Q: What is the target, and where is its site?

A: It is a eukaryotic ribosomal protein/NADH dehydrogenase domain-containing protein, or one domain of it. The site is an exposed strand edge beside a helix. All structures and binding changes here come from computer prediction rather than experiment.

Q: The target's sequence is: MSKAAFAGLKTLQELRFHLCQTSKGSEGVRNFLMSSYKNLKAASPTTPVLIREASGIEGKLYARYDYGVEKCVKLEGLDAKEVEKCLRDLVSSAP

The starting minibinder is: GRDRERIDLVPDGEEYREALVFVYDENGNLLFSIETTDPYITLPRGDYIIRYVPKGSETVVTDTVIQ

Co-folded model of the target and the binder:
Amino acid sequence: MSKAAFAGLKTLQELRFHLCQTSKGSEGVRNFLMSSYKNLKAASPTTPVLIREASGIEGKLYARYDYGVEKCVKLEGLDAKEVEKCLRDLVSSAP
Amino acid sequence: GRDRERIDLVPDGEEYREALVFVYDENGNLLFSIETTDPYITLPRGDYIIRYVPKGSETVVTDTVIQ
């Protein structure tokens, strides 16, 4: 995918992915991270990323912005392309 | 730059109990372990793998931290 997908990551204070290691509902998150991790890190080396894996948890993505503002979107059931879109939307909709 | 970072073990308002926490470097070498009631730990800036089991929980939580 293009570098444009990750433009603007440097405006975020933190990204947090939550996923289950084995569930069907987290398959898209796992696939997205597997294919895009290096690109994600390379596009915003100053933005901390936390990837939390625990059995049975729901797929989610949190973005933390300036002044403690935080947004959360559900990733459960999405495929990898839809997950990428959620990330792009979060990055572009900083308050 | 600063050389210490806080890493939240139970973010976003979840209740935290005592946990046994294992901290590894990015290569998987165990750096230390600790039993703690604090909902966070403080580490030098860097990449880590953190595993923890909250007391009374059946779930092992694994955090991959990149910073």

How do they meet?

A: The binder's last strand pairs with that edge, its Thr62, Thr64 and Ile66 making backbone hydrogen bonds to target Glu53, Ile51 and Val49. Several binder residues gather around target Arg52.

Q: What if the binder changes aspartate 63 to asparagine, valine 65 to isoleucine and isoleucine 66 to threonine?

A: Asp63 forms a salt bridge with target Arg52, Val65 grazes target Val49, and Ile66 rests against target Tyr37 and Lys41. This mutant is predicted to impair binding severely. It cannot be placed reliably, so the cause is unclear.

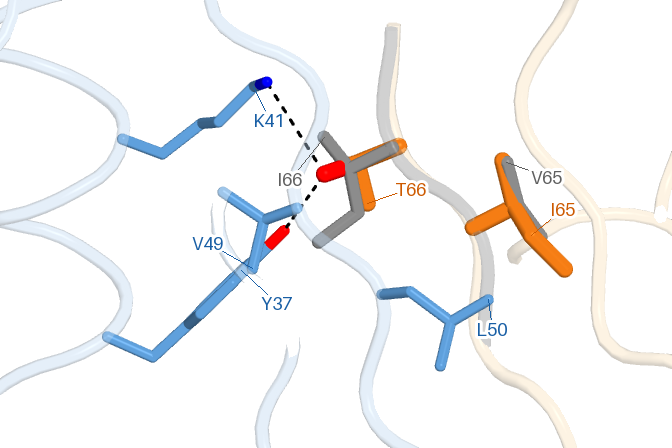
Isoleucine 66 to threonine and valine 65 to isoleucine, old side chains gray and new ones orange, with target Tyr37, Lys41, Val49 and Leu50 in blue. In every panel, a dashed line is a polar contact in that particular model; only those that persist from model to model count as bonds in the text.

Q: And glutamate 5 to tyrosine?

A: Glu5, in the first strand, has no lasting contact. The mutation is predicted to improve binding, giving a new working design. Tyr5 hydrogen-bonds to target Glu14 and lies against target Pro48, probably adding a second anchor.

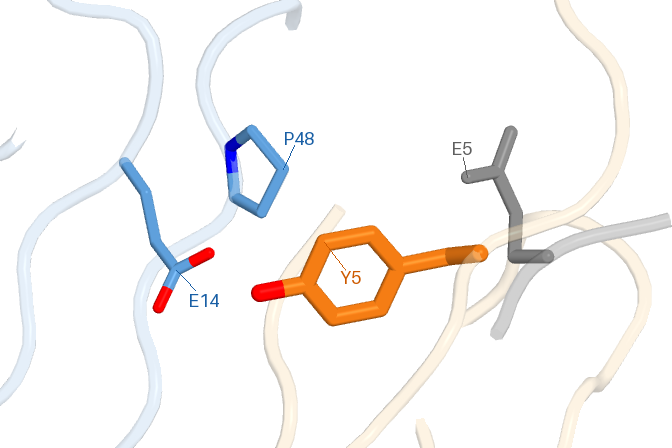
Glutamate 5 to tyrosine, with target Glu14 and Pro48.

Q: Aspartate 63 to proline?

A: Asp63 contacts target Leu50 and Arg52. Proline is predicted to diminish binding. The binder shifts, and Pro63 only brushes target Glu53. Lacking a backbone NH, proline probably disrupts the strand.

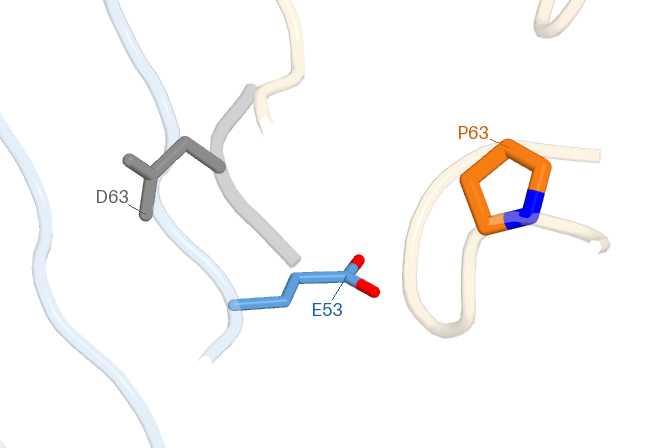
Aspartate 63 to proline near target Glu53, with the old binder overlaid on the new pose.

Q: What about aspartate 8 to asparagine, leucine 9 to phenylalanine and arginine 45 to glutamate?

A: Asp8 has a backbone hydrogen bond to target Arg52, which Leu9 grazes, while Arg45 skims target Pro45 and Thr46. Together they are predicted to diminish binding greatly. Asn8 and Phe9 both make backbone bonds to that arginine and Glu45 sits free, so the contacts explain little.

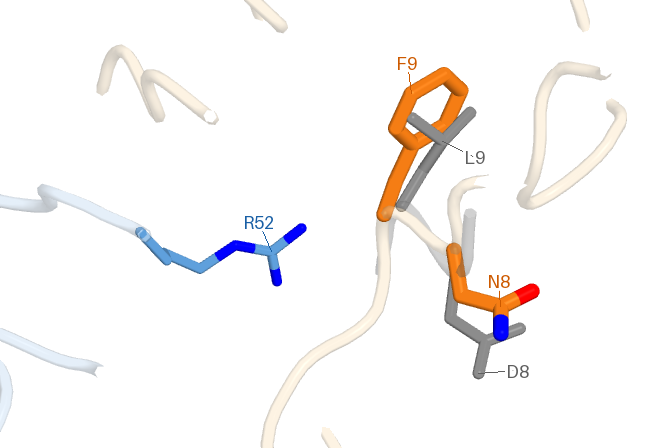
Aspartate 8 to asparagine and leucine 9 to phenylalanine, with target Arg52.

Q: Aspartate 8 to asparagine, glutamate 26 to glutamine and glutamine 67 to lysine?

A: Asp8 bonds to target Arg52, Glu26 pairs with target Lys41, and the terminal Gln67 leans on target Pro48. The prediction is sharply impaired binding. No dependable arrangement emerges; added positive charge may suit this basic site poorly.

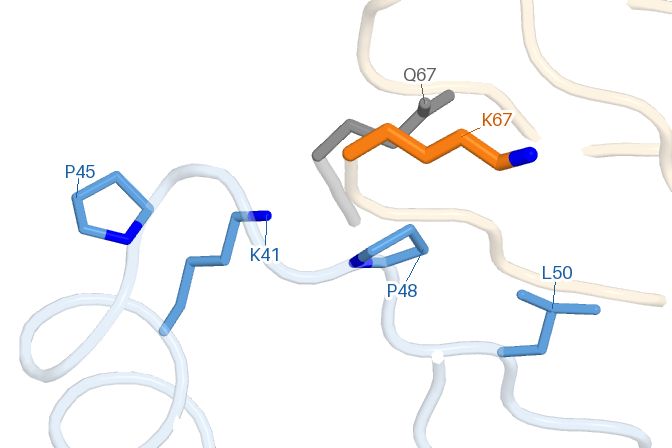
Glutamine 67 to lysine, with target Lys41, Pro45, Pro48 and Leu50.

Q: Isoleucine 66 to leucine?

A: Ile66 nestles among target Tyr37, Lys41 and Val49. Leucine is predicted to boost binding and joins the working design. Its partners are the same, so its different branching may simply fit better.

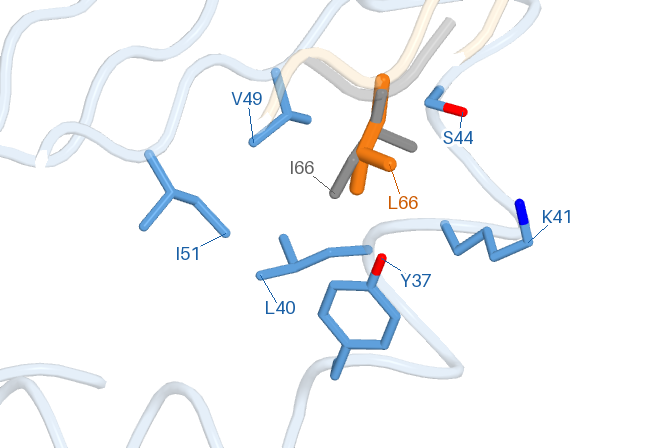
Isoleucine 66 to leucine, with target residues including Tyr37, Lys41 and Val49.

Q: How about aspartate 3 to asparagine, valine 10 to serine and aspartate 63 to isoleucine?

A: Asp3 has no stable partner, and Val10 grazes target Arg52, Asp63's salt-bridge partner. This mutant is predicted to improve binding and becomes the working design. Ile63 only brushes target Ile51 and Arg52, but binder Tyr5 gains packing against target Glu14 and a hydrogen bond to target Arg64. Isoleucine's preference for strands may help, though the three mutations share the credit.

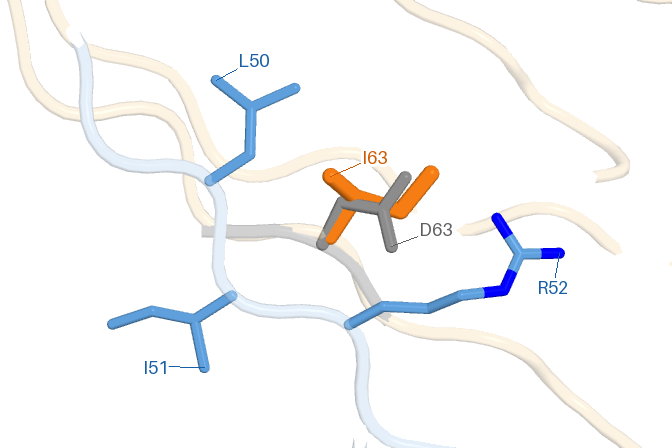
Aspartate 63 to isoleucine, with target Leu50, Ile51 and Arg52.

Q: Tyrosine 5 to methionine, valine 60 to methionine and valine 65 to leucine?

A: Tyr5 holds target Glu14, Pro48 and Arg64, Val60 skims the surface around target Ala54, and Val65 meets target Leu50. The set is predicted to impair binding heavily. Met5 loses its grip while the other two keep similar contacts, making the missing tyrosine a plausible cause.

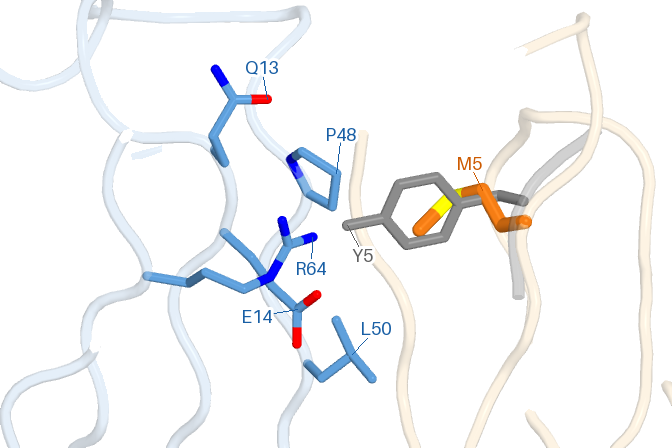
Tyrosine 5 to methionine, with target residues including Glu14, Pro48 and Arg64.

Q: Serine 10 to asparagine, threonine 59 to valine and valine 65 to arginine?

A: Ser10 grazes target Arg52, while Thr59 and Val65 rest on target Ala54 and Leu50. Predicted binding diminishes steeply. The binder repositions and all three lose contact, perhaps because arginine is a poor partner for the target's nonpolar Leu50.

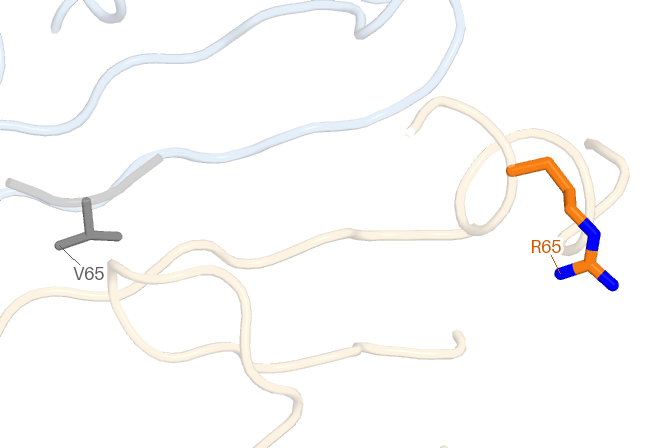
Valine 65 to arginine, with the old binder overlaid on the new pose.

Q: Aspartate 8 to glutamate?

A: Asp8 now only brushes target Arg52. Predicted binding is essentially unchanged, and aspartate stays. The longer Glu8 reaches target Arg16, but a salt bridge may scarcely repay the cost of displacing water.

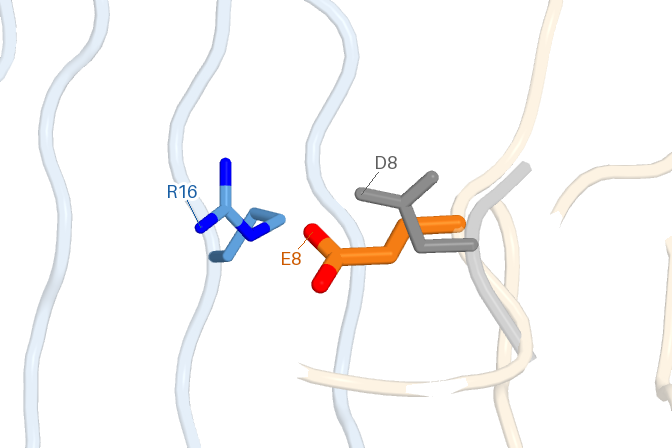
Aspartate 8 to glutamate, with target Arg16.

Q: What of threonine 59 to tyrosine, threonine 64 to lysine and glutamine 67 to asparagine?

A: Thr59 and Gln67 contact target Ala54 and Pro48, and Thr64 pairs with the backbone of target Ile51. The combination is predicted to diminish binding. All those contacts persist, leaving the loss unexplained.

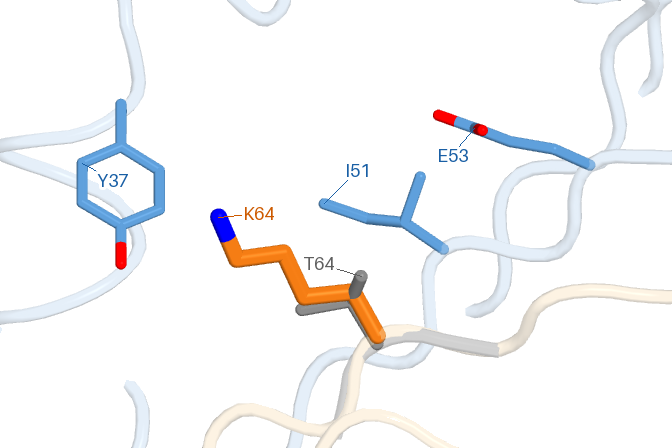
Threonine 64 to lysine, with target Tyr37, Ile51 and Glu53.

Q: Leucine 66 to aspartate?

A: Leu66 sits against target Tyr37, Lys41 and Val49. Aspartate is predicted to impair binding. It hydrogen-bonds to the tyrosine and forms a salt bridge with the lysine, but packing against the valine disappears, as does binder Asp47's bridge to that lysine. Nonpolar bulk seems worth more here.

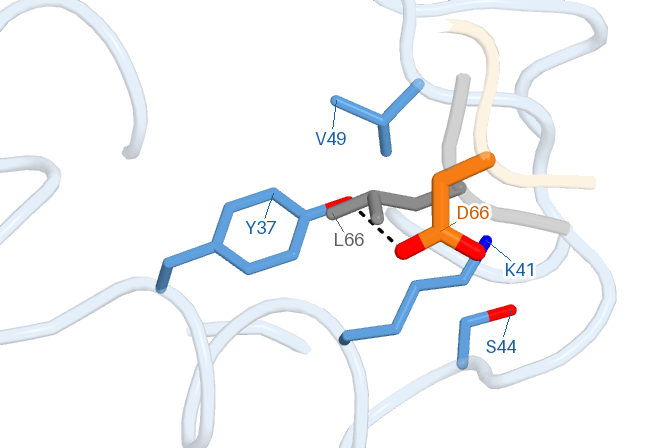
Leucine 66 to aspartate, with target Tyr37, Lys41, Ser44 and Val49.

Q: Tyrosine 52 to methionine?

A: Binder Tyr52, in the fifth strand, now has no persistent contact. The mutation is predicted to leave binding about level and is not kept. Met52 just reaches target Arg52, suggesting a peripheral position.

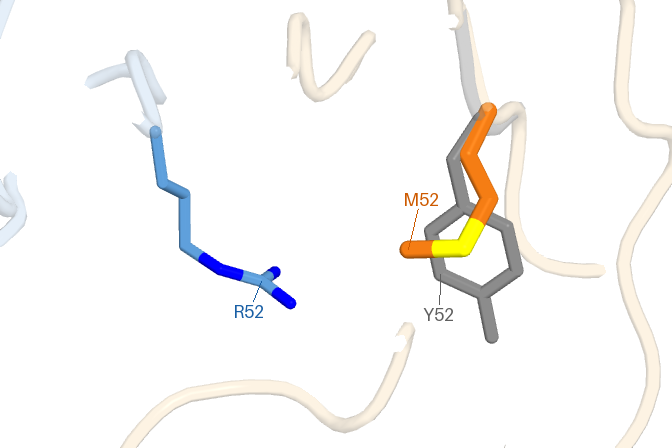
Tyrosine 52 to methionine, with target Arg52.

Q: Glutamine 67 to arginine?

A: Gln67 lies against target Pro48. Arginine is predicted to diminish binding drastically. It merely skims that proline and its neighbours, and binder Tyr5 loses its bond to target Arg64. The long, charged side chain may seat poorly.

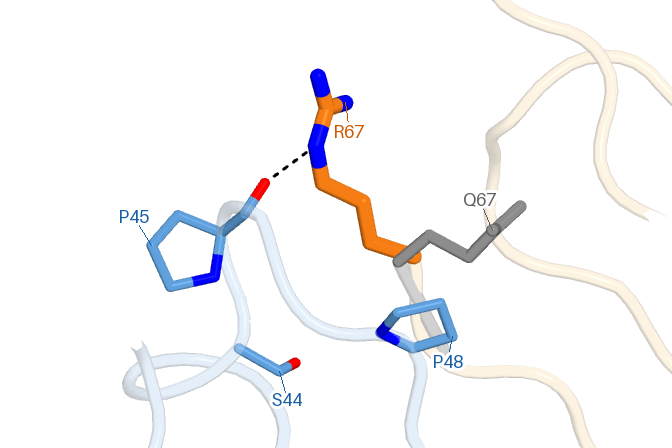
Glutamine 67 to arginine, with target Ser44, Pro45 and Pro48.

Q: Leucine 9 to isoleucine, serine 10 to glutamate and arginine 45 to proline?

A: Among these loop residues, Leu9 makes a backbone bond to target Arg52, Ser10 grazes it, and Arg45 brushes target Pro48. Binding is predicted to be greatly impaired. Glu10 bonds to target Tyr62, but position 9's backbone bond disappears, along with binder Tyr5's bonds to target Glu14 and Arg64. Those losses probably outweigh the gains.

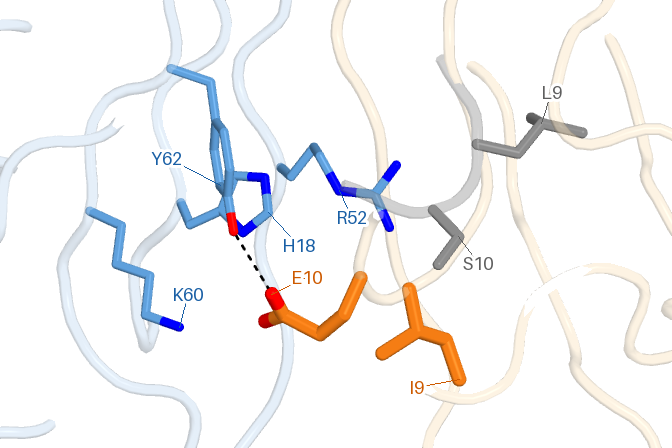
Serine 10 to glutamate and leucine 9 to isoleucine near target His18, Arg52 and Tyr62, with the old binder overlaid on the new pose.

Q: Valine 61 to arginine?

A: Val61, in the last strand, touches target Arg52 and Ala54. This mutation is predicted to impair binding. Arg61 keeps only the alanine contact, possibly because the arginines repel, and binder Tyr5 loses its hydrogen bonds.

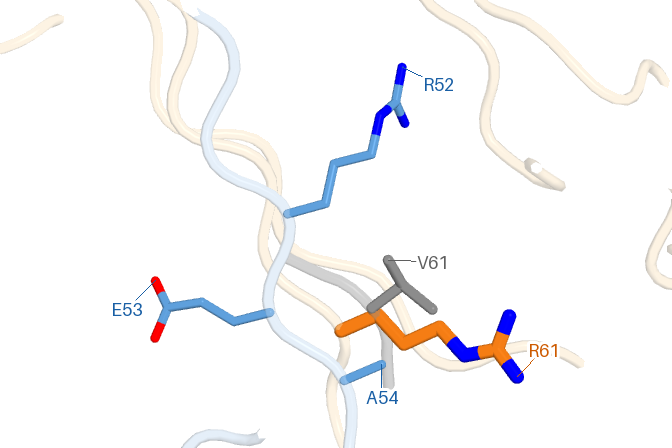
Valine 61 to arginine, with target Arg52, Glu53 and Ala54.

Q: Tyrosine 5 to glutamate, threonine 64 to arginine and valine 65 to arginine?

A: Tyr5 engages target Glu14, Pro48 and Arg64, while Thr64 and Val65 meet target Ile51 and Leu50. This mutant is predicted to diminish binding severely. Its placement is uncertain; disturbing both the tyrosine anchor and the paired strand may be why.

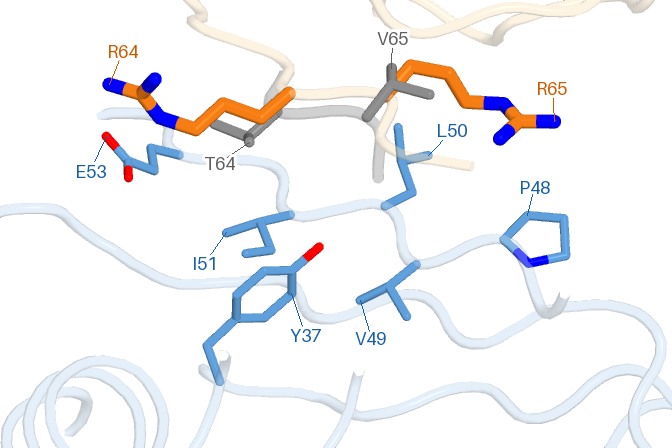
Threonine 64 to arginine and valine 65 to arginine, with target residues including Leu50 and Ile51.

Q: Isoleucine 63 to asparagine?

A: Ile63 lightly contacts target Ile51 and Arg52. Asparagine is predicted to impair binding strongly. It meets target Leu50 and hydrogen-bonds to target Arg52, yet binder Tyr5 and Leu9 lose their bonds to target Arg64 and Arg52. As proline also suggests, strand shape may matter more here than direct contact.

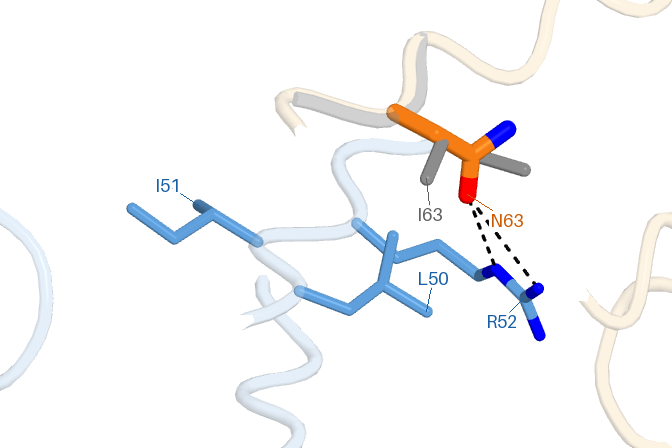
Isoleucine 63 to asparagine, with target Leu50, Ile51 and Arg52.

Q: Glutamine 67 to leucine?

A: Gln67 rests on target Pro48. Leucine is predicted to diminish binding greatly. It keeps that contact, while binder Tyr5 loses hold of target Glu14 and Arg64, so the effect may be indirect.

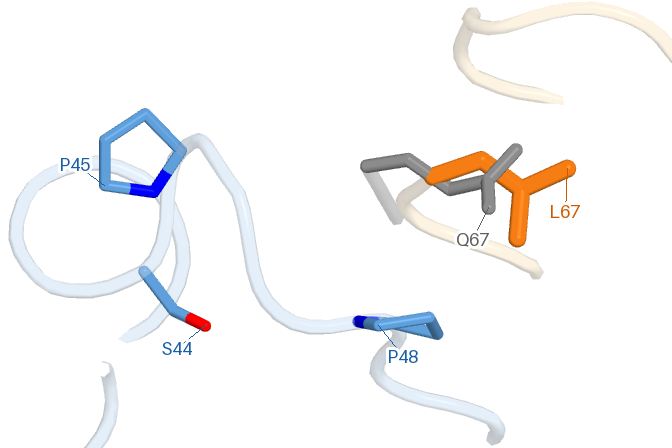
Glutamine 67 to leucine, with target Ser44, Pro45 and Pro48.

Q: Which design ranks highest overall?

A: The working design carrying Asn3, Tyr5, Ser10, Ile63 and Leu66 has a confidently modelled interface and is predicted to bind far better than the start: GRNRYRIDLSPDGEEYREALVFVYDENGNLLFSIETTDPYITLPRGDYIIRYVPKGSETVVTITVLQ

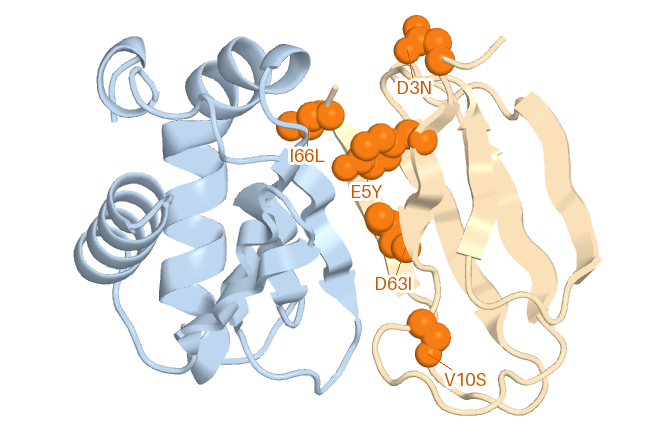
The final complex, target pale blue and binder pale orange, with side chains that differ from the start as orange spheres.

Q: What does this target want from a binder?

A: The predictions favor a strand whose positions 62, 64 and 66 pair with the target's backbone. Along it, they prefer leucine at 66 against target Tyr37, Lys41 and Val49, strand-forming isoleucine at 63, and valine at 61 against target Arg52 and Ala54. Valine at 65 covers target Leu50, though no mutant isolates its role. They also favor tyrosine at 5, offering a ring and a hydroxyl to target Glu14, Pro48 and Arg64, and glutamine at 67 over target Pro48.

They disfavor arginine at 61 or 67, leucine at 67, aspartate at 66, and proline or asparagine at 63. An added salt bridge or hydrogen bond does not reliably improve predicted binding, especially when it costs packing or loosens the tyrosine anchor.